# Nanobody design review: large ribosomal subunit protein bL21

The target is bacterial large ribosomal subunit protein bL21.

Target sequence: MYAVVDIKGFQYKCEAGKSLVIPRVAEAEVGDKIVFENVLLISENGAAQVGQPTVKGAKVETTVIAHGKGDKVIHYRKYRRKGFQKKKGHRQPFTEVEVTAITK

Starting nanobody, numbered sequentially along the chain: EVQLVESGGGLVQPGGSLRLSCAASGRTSSISLMAWFRQAPGQEREFVAGILWYIGIILYADSVRGRFTNSRDNSKNTLYLQMNSLRAEDTAVYYCAAGRRTRGGGLKSLESYAYWGQGTLVTVSS

Predicted structure:
């Protein structure tokens, strides 16, 4: 069983027990439990529920594992190239979450 | 300028349910965070549930997870809090709050919210 969620204009496949990397959710802290309501479809045993535009009542529950590891090391590993003068404004922050449940 | 009007508070028995509403009006297009906070007598205002309005990401306080549900009606700019399995410790004044995208605090931080409603009292008592 998996769900596809829309997060900030991008689609993510979600399966219980697996993690995913999404654009940084600065409003949440590591260990927080967050719920995504913009579920575009749910697929179970080859049968899909497709949203119009979202699947009514569907949610994906997750736990925040980390805010991207690049936030801690990017300053000297990725940005130490010649011509790197915009390093602080061009970081690609992300959030890693573990999917704990998919509810329809 | 944004105005928030809460409704739906009242007296309810333990184990009962109540649905709070928060209608937002004015320049609501600038609002990207909305949340419910509550304050019991003699205690600090505490986070209950919040939403990143346009993204559809919801956060719940651990004390209410599984019992309370945040939802929204985009066409009415209204945030709902469905409260089930109510307990005496849920007795408080519930405040709706709204804010713009911010870099400082998160959904749980009071500083993230520029606009507050007047509050609606929820009493859970036999």
């Amino acid at each position: 069983m998996y769900a596809v969620v829309d997060i900030k204009g991008f689609q993510y496949k979600c399966e219980a027990g697996k993690s995913l990397v999404i654009p940084r959710v600065a409003e949440a802290e590591v260990g927080d439990k967050i719920v995504f309501e913009n579920v575009l479809l749910i697929s179970e045993n080859g049968a899909a529920q497709v949203g119009q535009p979202t699947v009514k009542g569907a949610k994906v529950e997750t736990t925040v594992i980390a805010h991207g590891k690049g936030d801690k090391v990017i300053h000297y590993r990725k940005y130490r190239r010649k011509g790197f003068q915009k390093k602080k404004g061009h970081r690609q922050p992300f959030t890693e979450v573990e999917v704990t449940a998919i509810t329809k | 300028e944004v105005q928030l009007v809460e409704s739906g508070g009242g007296l309810v028995q333990p184990g009962g349910s109540l649905r709070l509403s928060c209608a937002a009006s004015g320049r609501t297009s600038s609002i990207s965070l909305m949340a419910w906070f509550r304050q019991a007598p003699g205690q600090e205002r505490e986070f209950v549930a919040g939403i990143l309005w346009y993204i559809g990401i919801i956060l719940y306080a651990d004390s209410v997870r599984g019992r309370f549900t945040n939802s929204r009606d985009n066409s009415k700019n209204t945030l709902y809090l469905q409260m089930n399995s109510l307990r005496a410790e849920d007795t408080a004044v519930y405040y709706c709050a709204a804010g713009r995208r911010t870099r400082g605090g998160g959904l749980k931080s009071l500083e993230s919210y520029a606009y507050w409603g007047q509050g609606t009292l929820v009493t859970v008592s036999s």

All structures and binding effects described here are computed predictions rather than measurements.

## CDR2 and CDR3 near target E27 and D32

Round 1 makes L59V, T102D and K108F in the binder. Beforehand, L59 rests against target D32, T102 grazes target E27, and K108 forms a salt bridge with D32. With these substitutions, the binder's predicted hold loosens. The variant cannot be placed reliably. Removing a positive charge and adding a negative one probably suits this acidic patch poorly, but no single substitution can be blamed.

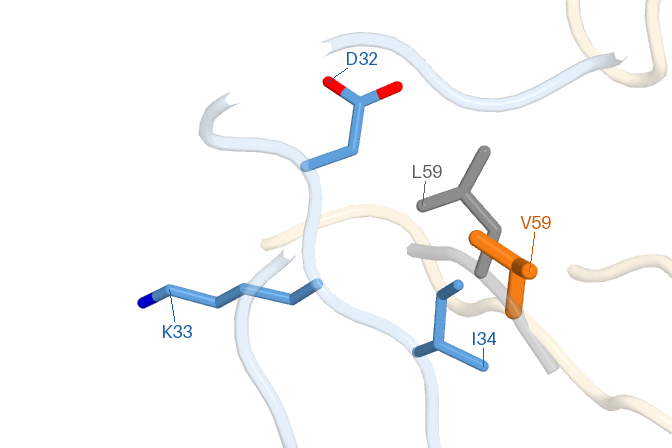
Binder L59V near target D32, K33 and I34, with the old side chain gray, the new one orange and target residues blue. In every panel, a dashed line is a polar contact in that particular model; some don't hold up in repeat predictions, and the text doesn't count them.

Round 2 makes T102V alone in the starting sequence, where the threonine lies at the edge of target E27. It is expected to lower affinity. Again no dependable binding mode emerges. Valine is close to threonine in size, so the hydroxyl may matter, perhaps for the shape of CDR3.

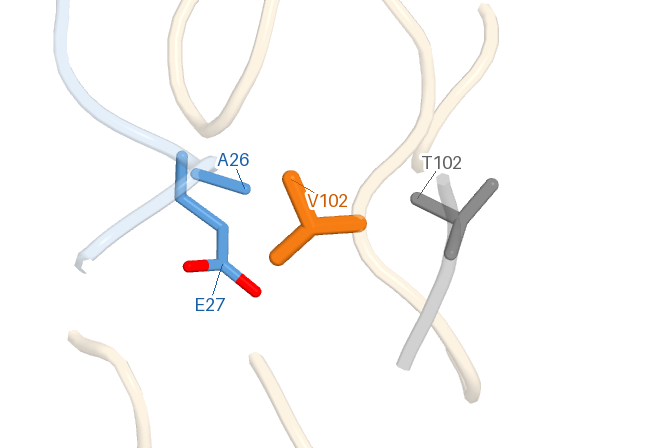
Binder T102V, overlaid on the parent pose, near target A26 and E27.

Round 3 makes G106A at a glycine that brushes target E27. The modelled association is strongly favored over the parent sequence, and G106A is carried forward. Alanine only skims target E27 and E29, but binder K108 gains a salt bridge to E29, and binder R101 no longer sits near the like-charged target K8. The methyl group may restrict the loop to a shape that positions its charges better.

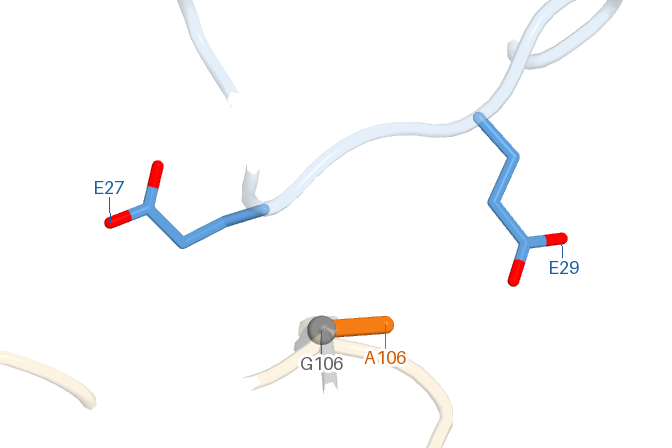
Binder G106A beside target E27 and E29.

Round 4 makes L52A, shortening a leucine that lies against target E27. It is predicted to be binding-neutral and is not kept. Alanine still contacts E27, suggesting that leucine's extra bulk contributes little.

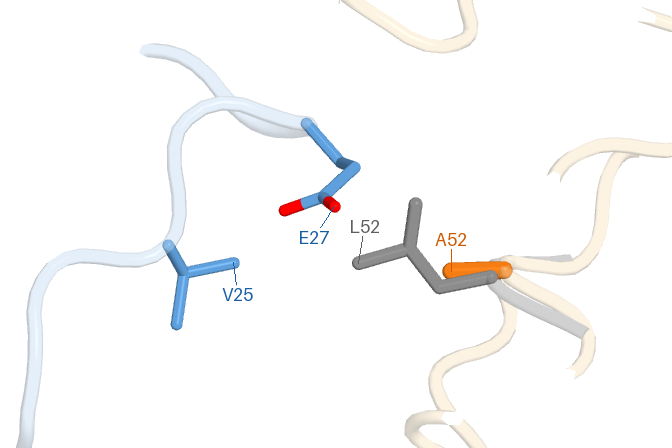
Binder L52A near target V25 and E27.

## CDR1 and CDR2 around target K8, E27 and V35 to N38

Round 5 combines I55T, I58N and L59Y. Binder I55 leans on target K8 and hydrogen-bonds to target N38 through a backbone group. Binder I58 pairs its backbone with target V35 and contacts target E37, while binder L59 covers target D32 and I34. The predicted hold loosens sharply, and the parent sequence stays. The variant has no reliable placement. Making this hydrophobic stretch more polar may disrupt its fit along the target strand, though the individual effects are unresolved.

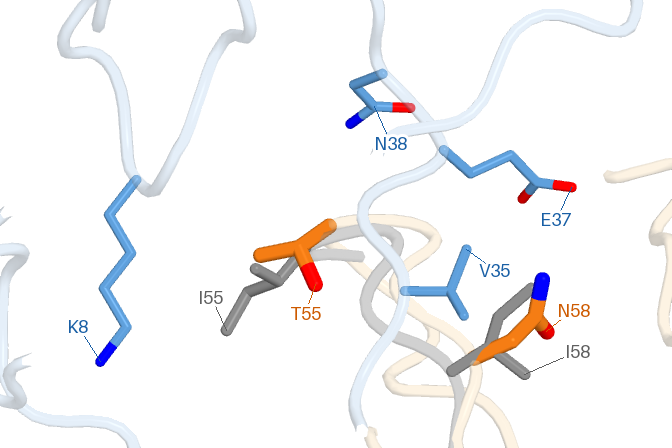
Binder I55T and I58N, overlaid on the parent pose, with target K8, V35, E37 and N38.

Round 6 makes L33K in CDR1, where the leucine has only marginal contact with target E27. It is expected to raise affinity and joins the parent sequence. Lysine's contact is just as marginal, with no salt bridge to explain the gain. Longer-range attraction to the acidic target loop is a plausible cause.

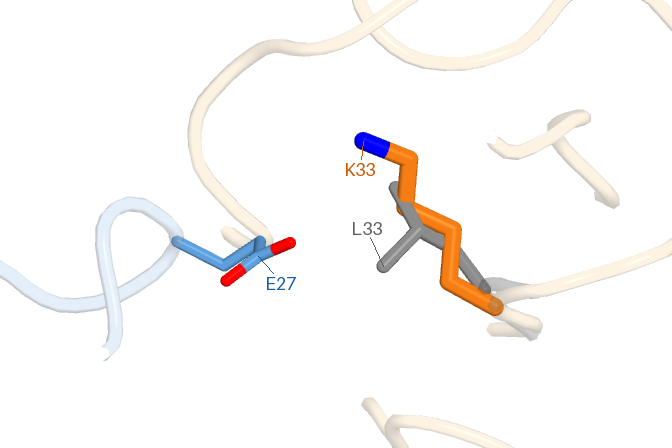
Binder L33K near target E27.

Round 7 makes I55D, replacing the isoleucine that rests on target K8 and has a backbone hydrogen bond to target N38. The computed association is favored over the parent sequence, and I55D is kept. Aspartate retains the hydrogen bond and forms a salt bridge with K8. A complementary charge appears to suit this lysine better than a hydrocarbon does.

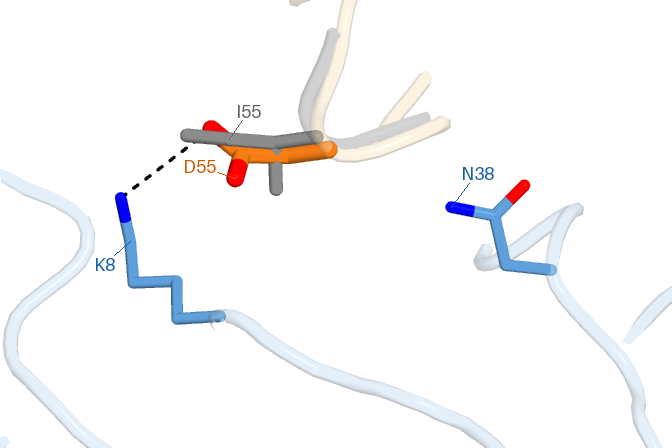
Binder I55D with target K8 and N38.

## The target's acidic loop and strand edge

Round 8 combines Y54L, A106R and K108R. Binder Y54 grazes target N38, A106 skims target E27 and E29, and K108 forms salt bridges with target E29 and D32. The set is predicted to be binding-neutral and is not adopted. L54 stays peripheral, R106 lies against E29 and forms a salt bridge with it, and R108 bridges only to D32. E29 has in effect changed partners, which may explain the even result.

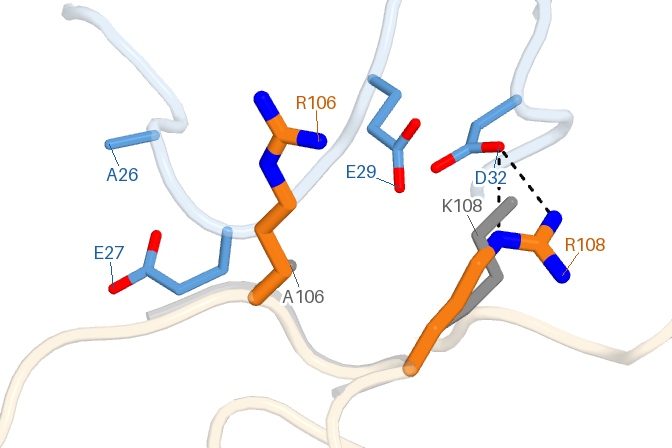
Binder A106R and K108R with target E27, E29 and D32.

Round 9 makes I58L, where the isoleucine shares a backbone hydrogen bond with target V35 and touches target E37. The predicted hold is essentially unchanged, so the parent sequence stands. Leucine preserves those interactions and adds packing against V35. The backbone pairing probably matters more than the branching of the side chain.

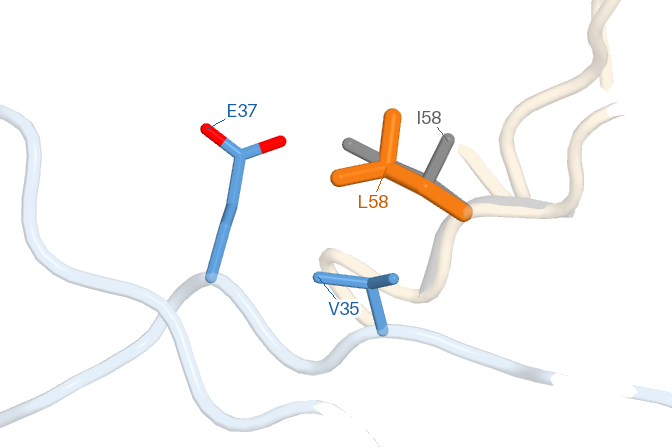
Binder I58L beside target V35 and E37.

Round 10 makes L52I at the leucine lying against target E27. It is expected to leave affinity intact, and the parent sequence is unchanged. Isoleucine keeps that contact, while binder L59 gains packing with target K33 and binder A106 with target E29. Those additions bring no evident benefit, and position 52 seems tolerant of different aliphatic shapes.

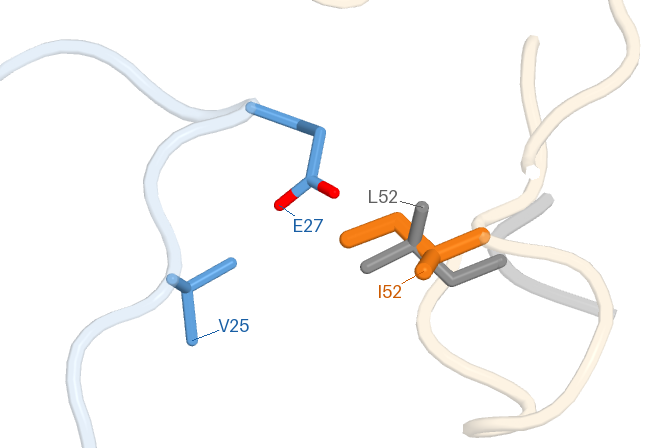
Binder L52I near target V25 and E27.

Round 11 combines G56W, G105T and K108R. Binder G56 pairs backbone to backbone with target E37, G105 brushes target E27, and K108 bridges target E29 and D32. The modelled association is disfavored relative to the parent sequence, and the set is dropped. W56 keeps the pairing and lies against target N38, while T105 stays marginal. R108 bridges only to D32, and binder D55 loses its hydrogen bond to N38. These losses may contribute, as may the reduced flexibility from replacing glycines, but no cause is isolated.

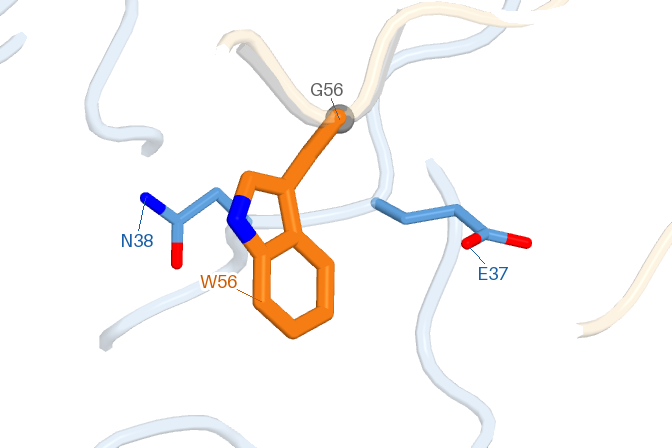
Binder G56W beside target E37 and N38.

## CDR2 and the neighboring binder loops

Round 12 makes D55N at the aspartate that forms a salt bridge with target K8 and a backbone hydrogen bond to target N38. It is predicted to hinder binding, so D55 stays. Asparagine touches K8 but makes neither bond. Binder G56 also loses its pairing with target E37, I57 its contact with target V25, and K108 its bridge to target E29. Binder Y54 gains contacts with target K8 and E27, including a hydrogen bond to E27, without making up the difference. Since asparagine is similar in shape but neutral, the charge probably helps hold CDR2 in place.

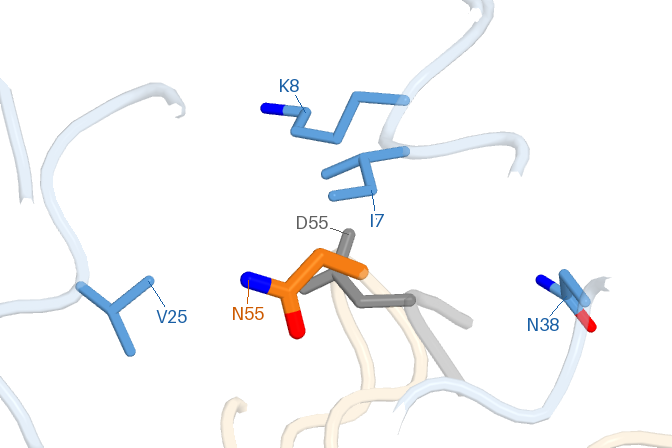
Binder D55N with target I7, K8, V25 and N38.

Round 13 makes L59I, where the leucine covers target D32 and I34. The predicted hold loosens, and leucine is retained. Isoleucine meets target A28 and I34, while binder I57 loses contact with I34 and binder K108 loses its bridge to target E29. Branching next to the backbone may disturb the local packing. That would fit round 1, although L59V was not tested alone.

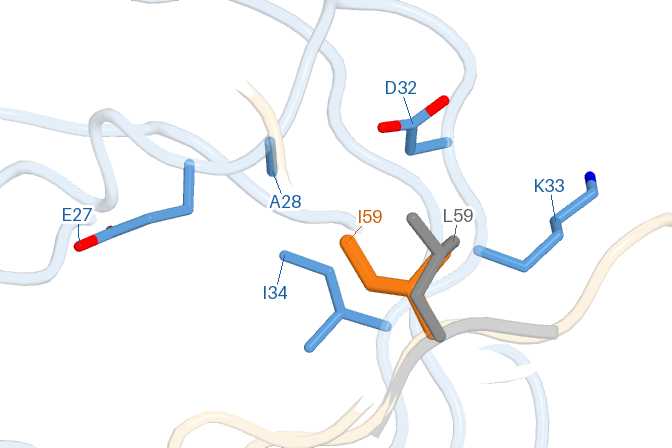
Binder L59I with target A28, D32, K33 and I34.

Round 14 makes S32A at a CDR1 serine with no consistent target contact. It is expected to leave affinity intact and is not carried forward. Alanine likewise stays clear of the target, so the hydroxyl seems dispensable.

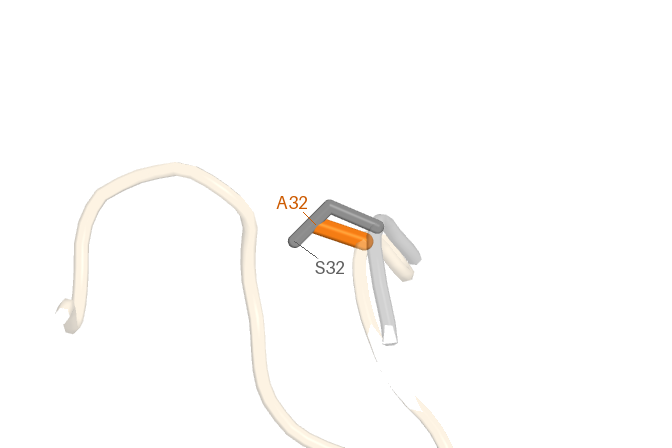
Binder S32A, with no target residue close enough to be drawn.

Round 15 combines L52I, G56R and I58D. Binder L52 lies against target E27, G56 pairs with the backbone of target E37, and I58 pairs with that of target V35 while touching E37. The computed association is favored, and this variant becomes the parent sequence. I52 still meets E27, the backbone pairings persist, and R56 adds packing against target E37 and N38. D58 still touches E37, now bringing a like charge close to it. Binder D55 loses its hydrogen bond to N38, and K108 its bridge to target E29.

Arginine's added contact and positive charge may outweigh these costs. L52I alone is neutral in round 10, which points toward the other substitutions, but neither can be credited separately.

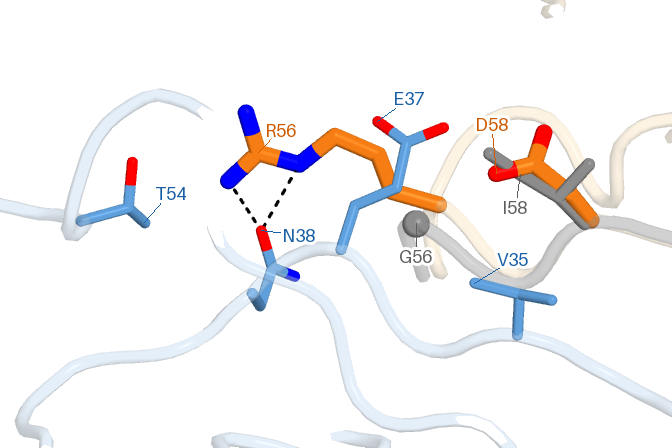
Binder I58D and G56R with target V35, E37, N38 and T54.

Round 16 combines I51P, L107T and K108T. Binder I51 grazes target E37, L107 rests on target E27 and pairs with its backbone, and K108 bridges to target D32. The set is predicted to hinder binding severely and is dropped. No trustworthy complex emerges. Proline could distort the start of CDR2, and the threonines remove hydrophobic bulk and a positive charge, so any of them could be responsible.

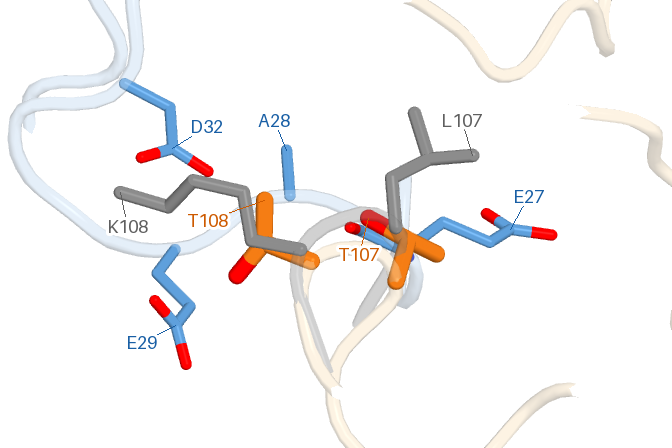
Binder L107T and K108T, overlaid on the parent pose, with target E27, A28, E29 and D32.

## The whole interface

The best design is that of round 15, carrying L33K, L52I, I55D, G56R, I58D and G106A. It is predicted to bind far better than the starting nanobody, and its interface is modelled with confidence.

Final sequence: EVQLVESGGGLVQPGGSLRLSCAASGRTSSISKMAWFRQAPGQEREFVAGIIWYDRIDLYADSVRGRFTNSRDNSKNTLYLQMNSLRAEDTAVYYCAAGRRTRGGALKSLESYAYWGQGTLVTVSS

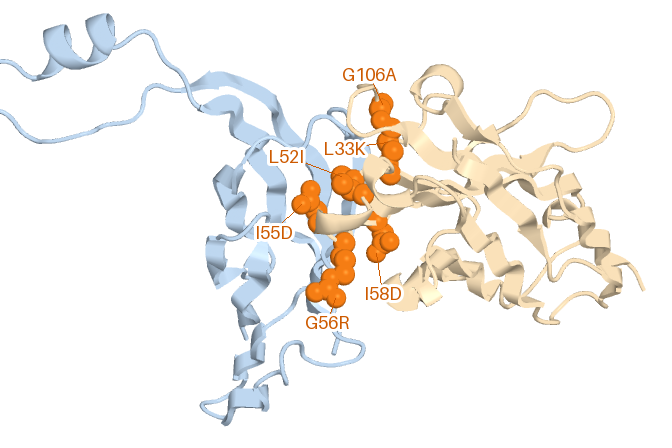
The final complex, with the target pale blue, the binder pale orange and side chains that differ from the start as orange spheres.

The predictions favor a CDR2 that runs along the target's strand edge, with the backbones of binder positions 56 and 58 paired to target E37 and V35. Hydrophobic side chains support this pairing: binder I57 against target V25, I34 and F36, L59 against target D32 to I34, and Y60 against target V35. Facing target K8, aspartate at binder position 55 is preferred to isoleucine or asparagine. Binder R56 and D58 are supported only in combination, while position 52 accepts alanine, leucine or isoleucine.

At the target's acidic patch, the predictions favor alanine over glycine at binder position 106 and lysine over leucine at 33. Every improved design keeps binder L107 on target E27 and binder K108 bridged to target D32, whereas the bridge to target E29 appears expendable. The predictions argue against T102V, L59I and neutralizing D55. On the weaker evidence of combined substitutions, they also discourage removing the positive charge at 108, placing proline at 51, and changing 55, 58 and 59 to neutral polar residues together.